Client: The target is an allergen from Penicillium: MHILHFMGALIWFGIGCQGYRPRPCSESAPKWPRQDVFILPRMYLVTNPARFTPPSDRKTHPRNVGLPYGSNIIEVAADQANQYKYVVRFNGPAEGEDWSVVIWNKLGPDGIQSGWPGKACRRFTLAAGQTRFIAFDENSQGGWAAAPGTAIPLDPKGGYASTWGEFDFGSSVNHGWSGFDVSAIQAQNAGLEVQGMQICDVLTHICSAITRDASHVQNAYTWDLADVRGIGGNLAPGPVRLQVALDYAK
The starting binder is a nanobody, with both chains numbered sequentially: EVQLVESGGGVVQPGRSLRLSCAASGFTFSDHKMHWVRQAPGKGLEWIGNINDFRRKNYNPSLKSLVTISRDDSTNTLYLQMNSLRAEDTAIYYCARRKNPYFHHFQDENEFSWGKGTLVTVSS

Backbone model:
């Protein structure tokens, strides 16, 4: 029996009511007292129900990377997405060419390369107007990158160097809290184009967004903020429904 | 095994300059953001600044005019140049390696590897 009861973490910038003005947040800090109502039946991944796979010499990485590696991140059909606790909907650009999306676990299959940037465990394309749904298992942490065309730009070290989304779902070290952000840092460090991206949690309406070349930055990372924690969305324990807009303009 | 060894500390007169070094081994130095942190007697840790793997630098605003951080990736060495030293600059100076240079929103367990420090004493 795994205990998923975490106390709220204190690390993030935003406190208090998360989103809906019509609901009275004034009565008390919302316990997700109706989380059962909002939590769909959890479907365990066929191959890996929230297990850690660290090598013994990396004993400090309590992260879910799936068994087999990468099975903590799966594409699901739209009509089945509501059966998963942590789901991201990727929306392709409004118009124009196809975009490539790559998703990776922060911890690599060898347990050494934090971030494993450049070695995606999921890859797909999105045409204009297309959507795809990705489900994540508990305690999954990593990133995604997106760019127009068939390849994600790389920095000289082989890391993905386009606009990133960063995620941590049901984080063990953060007491079950989840988080996300848009980050331009890697593209900016490489001197490459910053793509537009918006991530919004549709349950709380918290968003993180960057337009092309970081011309507009909302609750998101640029290179000069690399040492600031908690920018983006900080979500109390419970279901997560993120919506990603690629080629975000406003 | 990751090792960070600071050197160049010692007793120095007020108003003088001092350059500290940190020799790194056991990892690919050129791939990592490196930090300087100090701890004055009886006080907590004070972040001085960092330099990333693209040589972009960030400094503690209160120290920015007094310090310069640099790195030499060919010798795996991090440097801290300190100018116009004052008695309040007396501290143990540590270098630190950030283990995950890529993710910024969330803090990892054991986010940093630390050196053992070098003592700088500024006194007449």
């Amino acid at each position: 029996m795994h205990i998923l009861h975490f106390m709220g973490a204190l690390i993030w910038f935003g406190i208090g009511c998360q989103g809906y003005r019509p609901r009275p947040c004034s009565e008390s800090a919302p316990k997700w007292p109706r989380q059962d109502v909002f939590i769909l039946p959890r479907m365990y991944l066929v191959t890996n129900p929230a297990r850690f796979t660290p090598p013994s010499d990396r004993k400090t990485h309590p992260r879910n990377v799936g068994l087999p590696y990468g099975s903590n991140i799966i594409e699901v059909a739209a009509d089945q997405a509501n059966q998963y606790k942590y789901v991201v909907r990727f929306n392709g650009p409004a118009e124009g060419e196809d975009w490539s999306v790559v998703i990776w676990n922060k911890l690599g299959p060898d347990g050494i390369q934090s971030g494993w940037p450049g070695k995606a465990c999921r890859r797909f394309t999105l045409a204009a107007g297309q959507t795809r749904f990705i489900a994540f298992d508990e305690n999954s942490q990593g990133g995604w990158a997106a760019a127009p065309g068939t390849a994600i730009p790389l920095d000289p070290k082989g890391g993905y160097a386009s606009t990133w989304g960063e995620f941590d779902f049901g984080s063990s070290v953060n007491h079950g809290w989840s988080g996300f952000d848009v980050s331009a840092i890697q593209a900016q460090n490489a001197g490459l184009e910053v793509q537009g991206m918006q991530i919004c949690d549709v349950l709380t309406h918290i968003c993180s967004a960057i337009t092309r070349d970081a011309s507009h930055v909302q609750n998101a990372y640029t290179w000069d903020l690399a040492d600031v924690r908690g920018i983006g969305g900080n979500l109390a324990p419970g279901p997560v429904r993120l919506q990603v807009a690629l080629d975000y303009a406003k | 095994e990751v090792q960070l060894v600071e050197s160049g500390g010692g007793v120095v007169q007020p108003g003088r300059s001092l350059r500290l070094s940190c020799a790194a081994s056991g990892f690919t130095f050129s791939d990592h953001k490196m930090h300087w942190v100090r701890q004055a007697p009886g006080k907590g840790l004070e972040w001085i600044g960092n330099i990333n793997d693209f040589r972009r630098k960030n400094y503690n605003p209160s120290l920015k005019s007094l310090v310069t951080i640099s790195r030499d990736d060919s010798t795996n060495t991090l440097y801290l140049q300190m100018n116009s030293l004052r008695a309040e600059d007396t501290a143990i100076y540590y270098c630190a390696r950030r283990k995950n240079p890529y993710f910024h929103h969330f803090q990892d367990e054991n986010e940093f590897s630390w050196g053992k420090g070098t003592l700088v004493t500024v006194s007449s």

Consultant: All the structures and outcomes here are computed predictions rather than measurements.

Client: Does binding survive the binder swaps Y102->R + H105->K + F112->Y intact?

Consultant: Yes, and it is predicted to improve, so this becomes the best design so far. In CDR3, R102 keeps the tyrosine's contact with target W164 and adds a salt bridge to target D155. K105 retains hydrogen bonds to target I231 and N234, loses those to D181 and G230, and reaches G179, F180 and Y221. Position 112 has no steady contact either way. The binder also shifts, and no single swap can take the credit.

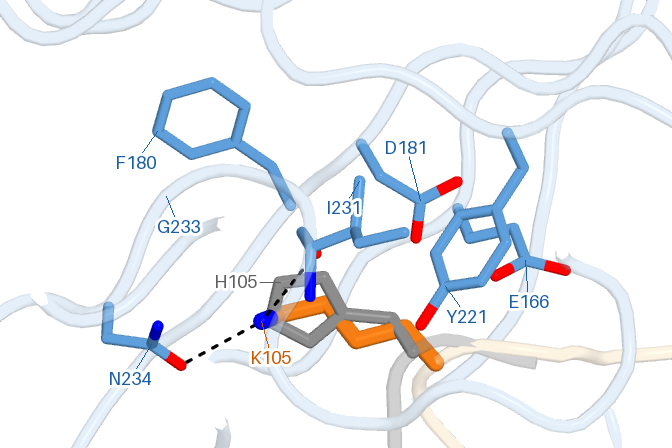
H105->K is shown with the old side chain gray, the new one orange, and target residues including D181, I231 and N234 blue. In every panel, a dashed line is a polar contact in that particular model; the text counts only contacts that most of the models share.

Client: What happens to affinity with D31->Y + D53->Y + F103->L?

Consultant: Predicted affinity falls sharply. Binder D31 and D53 both lose salt bridges to target K157, although the tyrosines rest against it and W116. The smaller L103 loses target W104, G143 and W164. Lost charge pairing and lost aromatic packing are both plausible causes.

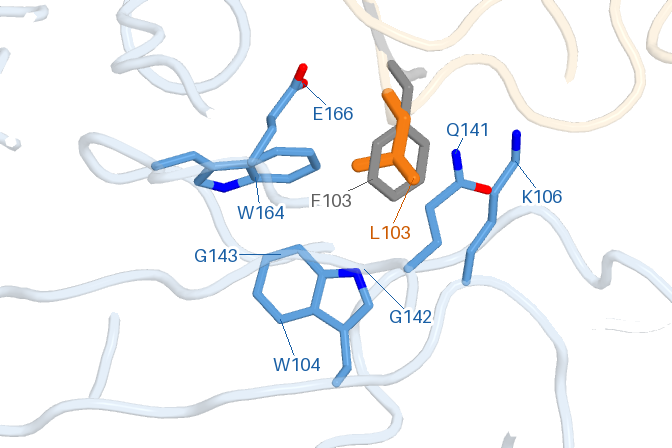
F103->L is shown among target W104, K106, W164 and E166.

Client: How does N58->K + R102->F + K105->H change binding?

Consultant: It erodes predicted binding. Binder N58 only grazes the target, whereas K58 forms a salt bridge with its D227. However, F102 cannot keep arginine's bridge to target D155, and H105 trades packing on target G179 and Y221 for G230 and G232. Those changes may outweigh the new bridge.

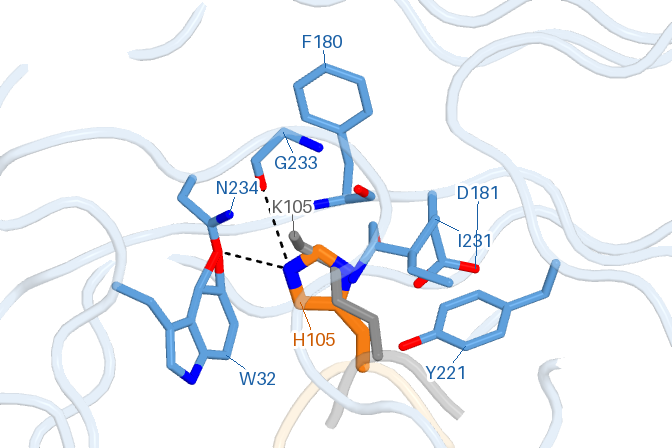
K105->H is shown near target W32, D181, I231 and N234.

Client: Does H104->F + K105->R make the binder stick better?

Consultant: No, modelled binding gets worse. F104 keeps target I185 and A226 but loses histidine's contact with Y221. R105 gains a salt bridge to target D181, yet also leaves Y221 and drops its backbone bond to E166. Losing that tyrosine may matter, but the two swaps cannot be judged separately here.

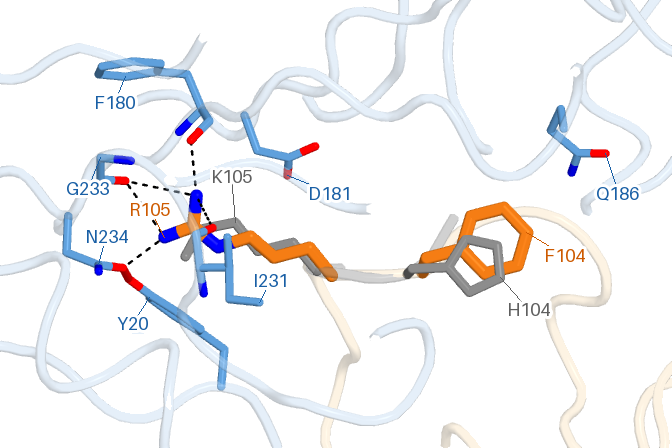
H104->F + K105->R is shown with target F180, D181, Q186 and N234.

Client: Does binding survive R56->M + R102->K + E111->S intact?

Consultant: No, it is predicted to weaken greatly. M56 cannot make arginine's hydrogen bond to the backbone of target Q188. K102 stays positive but loses target D155 and W116, suggesting that arginine's reach or shape matters. Binder position 111 has little contact to lose.

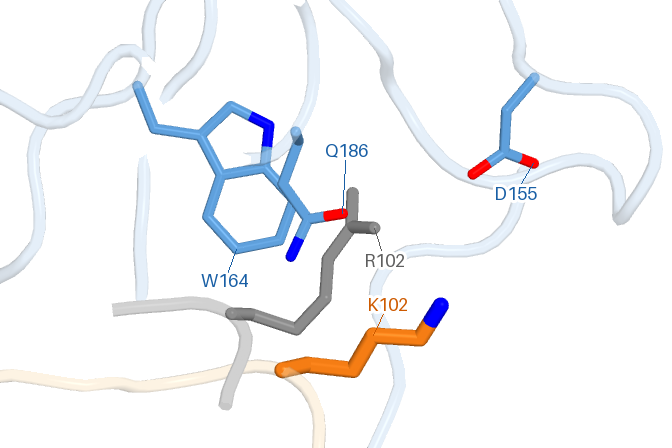
R102->K is shown by target D155, W164 and Q186, with the old binder laid onto the new pose.

Client: What happens to affinity when N58->L + D108->E is introduced?

Consultant: Predicted affinity rises, making this the best design so far. In CDR2, L58 settles against target W223 and D224, which asparagine only brushes; a hydrophobic side chain plausibly suits the tryptophan. In CDR3, the longer E108 pairs with target R63 instead of K106. The pose shifts too, adding hydrogen bonds from binder N100 and K105, so either swap could be responsible.

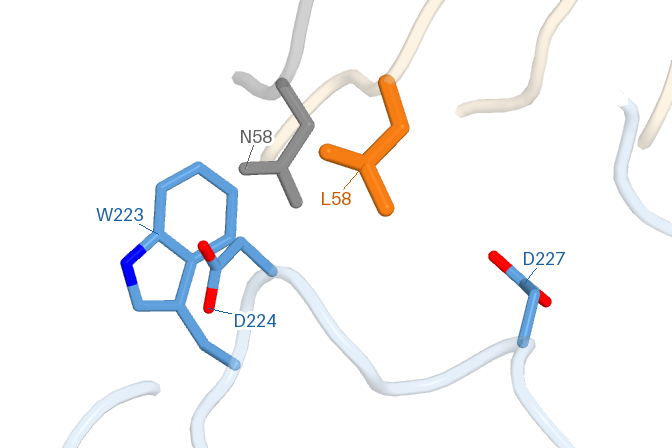
N58->L is shown beside target W223, D224 and D227.

Client: Briefly, how does F54->M + K105->D change binding?

Consultant: It severely erodes predicted binding. M54 keeps the target neighbours that phenylalanine has. D105, however, abandons lysine's whole network, including target D181, G230, I231 and N234, and pairs with target K106 instead. A short acid probably fits poorly beside an aspartate and backbone carbonyls.

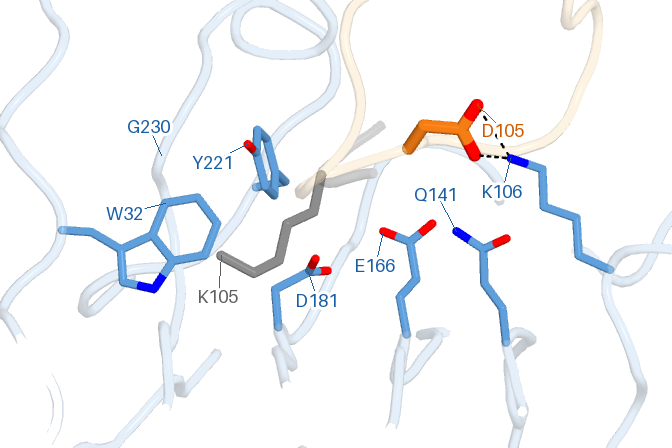
K105->D is shown with target K106, E166, D181 and G230.

Client: Does F54->Y + Q107->W give a better grip on the target?

Consultant: No, computed binding is worse. Y54 gains a hydrogen bond to target D155 but loses packing on K157. W107 still lies against target R229, without glutamine's hydrogen bonds to A226 and R229. The added bulk seems a poor substitute for those bonds.

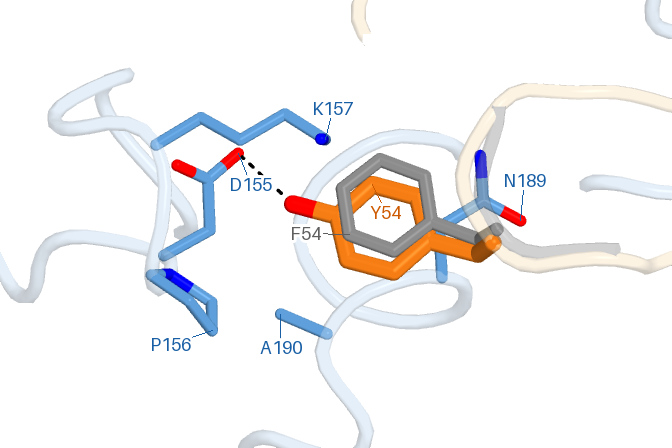
F54->Y is shown near target D155, K157 and N189.

Client: Does binding come through L58->G + E108->R intact?

Consultant: No, the prediction is much weaker binding. With no side chain, G58 loses the packing on target W223 and D224. R108 reverses the charge, gives up the bridge to target R63 and only skims V173 and R229. Both losses could contribute.

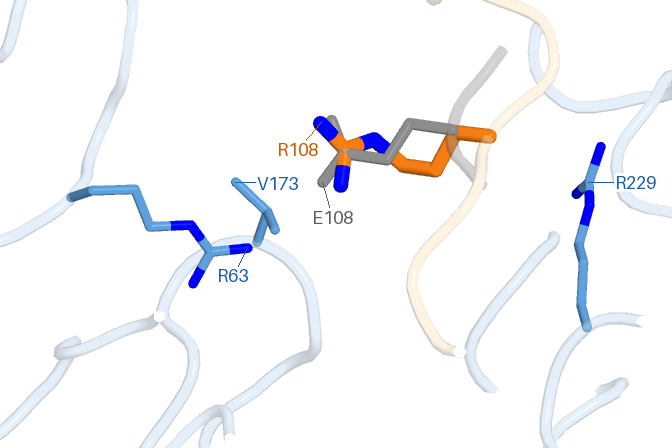
E108->R is shown with target R63, V173 and R229, with the old binder laid onto the new pose.

Client: What does N50->R + F103->L do to affinity?

Consultant: Predicted affinity falls. R50 turns a hydrogen bond with target D227 into a salt bridge, while L103 again loses target W104, G143 and W164. Both variants carrying this leucine fare worse, which suggests that the two tryptophans prefer an aromatic partner, though neither variant isolates the swap.

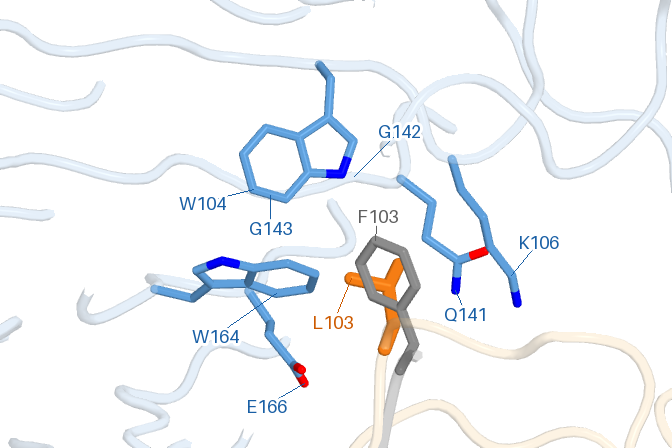
F103->L is shown against target W104, Q141, G143 and W164.

Client: How does R56->E + Q107->R + E108->L change binding?

Consultant: It erodes predicted binding badly. The binder cannot be placed reliably, so its new contacts are unknown. Beforehand, binder R56 and Q107 hydrogen-bond to the target backbone at Q188 and A226, and E108 pairs with target R63. Altering the charge at all three may disrupt these links.

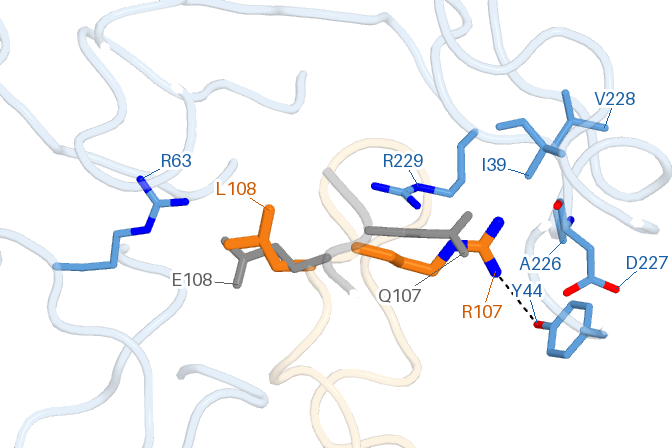
Q107->R + E108->L is shown with target R63, A226, D227 and R229.

Client: Does N100->P + K105->R make the binder stick better?

Consultant: Yes, predicted binding improves, and this is now the best design so far. P100 loses asparagine's contact with target Q113, though proline may stiffen CDR3. R105 keeps lysine's network and adds hydrogen bonds from its own backbone to target Y221 and G230. The same arginine appears in a weaker variant alongside H104->F, so either its value depends on context or the accompanying swaps drive the outcomes.

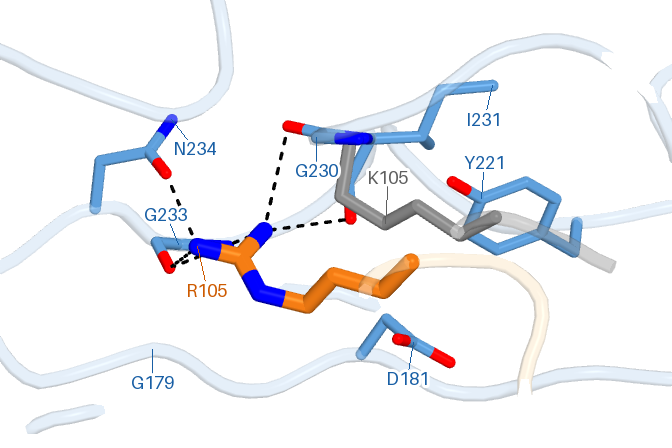
K105->R is shown among target D181, Y221, G230 and N234.

Client: Does binding survive L58->W + F103->Y intact?

Consultant: No, it is expected to weaken. W58 touches target W223 and D224, just as leucine does. Y103 hydrogen-bonds to target W104 but loses packing on G142, G143 and E166. Its extra hydroxyl may keep the ring from seating as phenylalanine does.

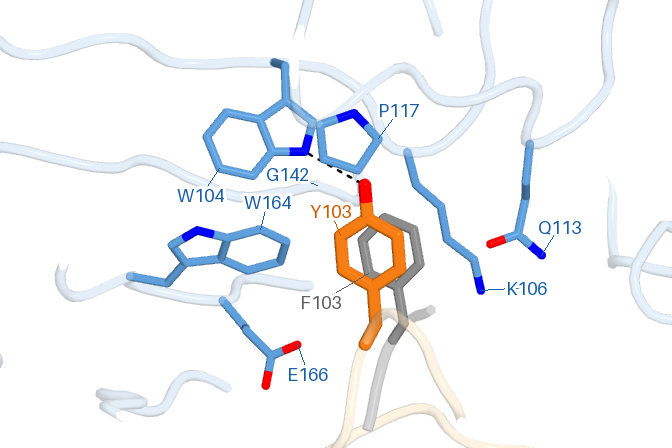
F103->Y is shown with target W104, G142, W164 and E166, with the old binder laid onto the new pose.

Client: What happens to affinity with D53->Q + E109->W?

Consultant: Predicted affinity falls steeply, and no trustworthy pose emerges to explain why. Neutral glutamine cannot keep binder D53's salt bridge to target K157, which is a possible cause. Binder E109 scarcely meets target R229, but a bulky tryptophan there could also interfere.

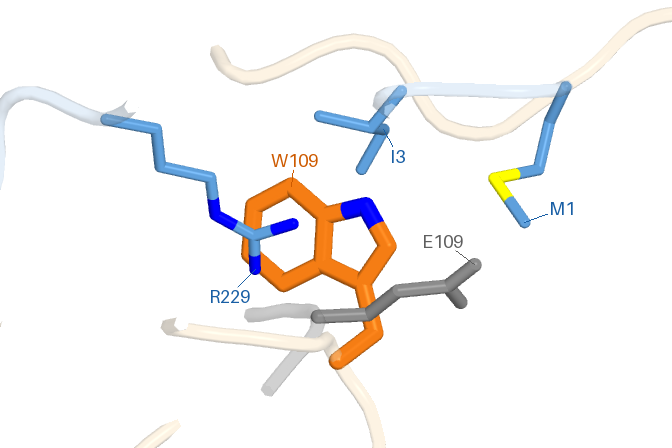
E109->W is shown with target M1, I3 and R229.

Client: Which design comes out best overall?

Consultant: The one carrying N58->L + N100->P + Y102->R + H105->R + D108->E + F112->Y, which has a confidently modelled interface and is predicted to bind far better than the start: EVQLVESGGGVVQPGRSLRLSCAASGFTFSDHKMHWVRQAPGKGLEWIGNINDFRRKLYNPSLKSLVTISRDDSTNTLYLQMNSLRAEDTAIYYCARRKPPRFHRFQEENEYSWGKGTLVTVSS

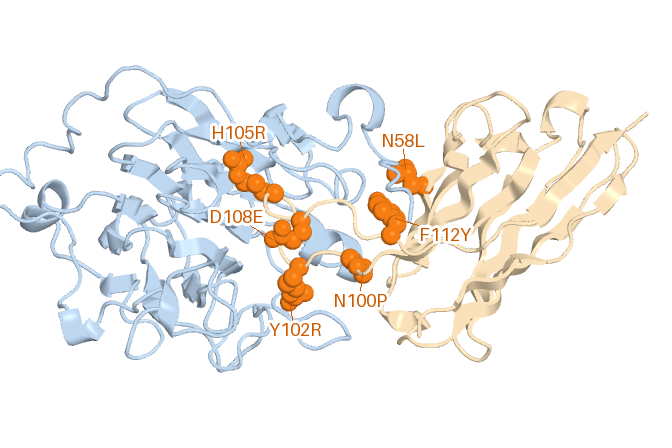
The whole final complex is shown with the target pale blue, the binder pale orange, and side chains that differ from the start as orange spheres.

Client: What does this target want from a binder?

Consultant: Every variant combines swaps, so preferences at single positions are inferences. The predictions favor an interface centred on CDR3. Binder F103 supplies a plain aromatic ring against target W104 and W164, while H104 lies on target I185, Y221 and A226. Position 105 suits a long, positive hydrogen-bond donor near target D181 and the backbone around I231. Arginine is favored at 102, against target W164, although its bridge to D155 is absent from the final model.

Around that core, the predictions favor acids at binder 31 and 53 for target K157, and basic K33 and R98 for target D227. They also favor keeping F54 against target K157, R56 and hydrophobic L58 on target W223, a hydrogen-bonding Q107, and glutamate at 108.

They argue against an acid at binder 105, leucine or tyrosine at 103, phenylalanine at 104, glycine at 58, and removing or reversing the charges at 53, 56 and 108.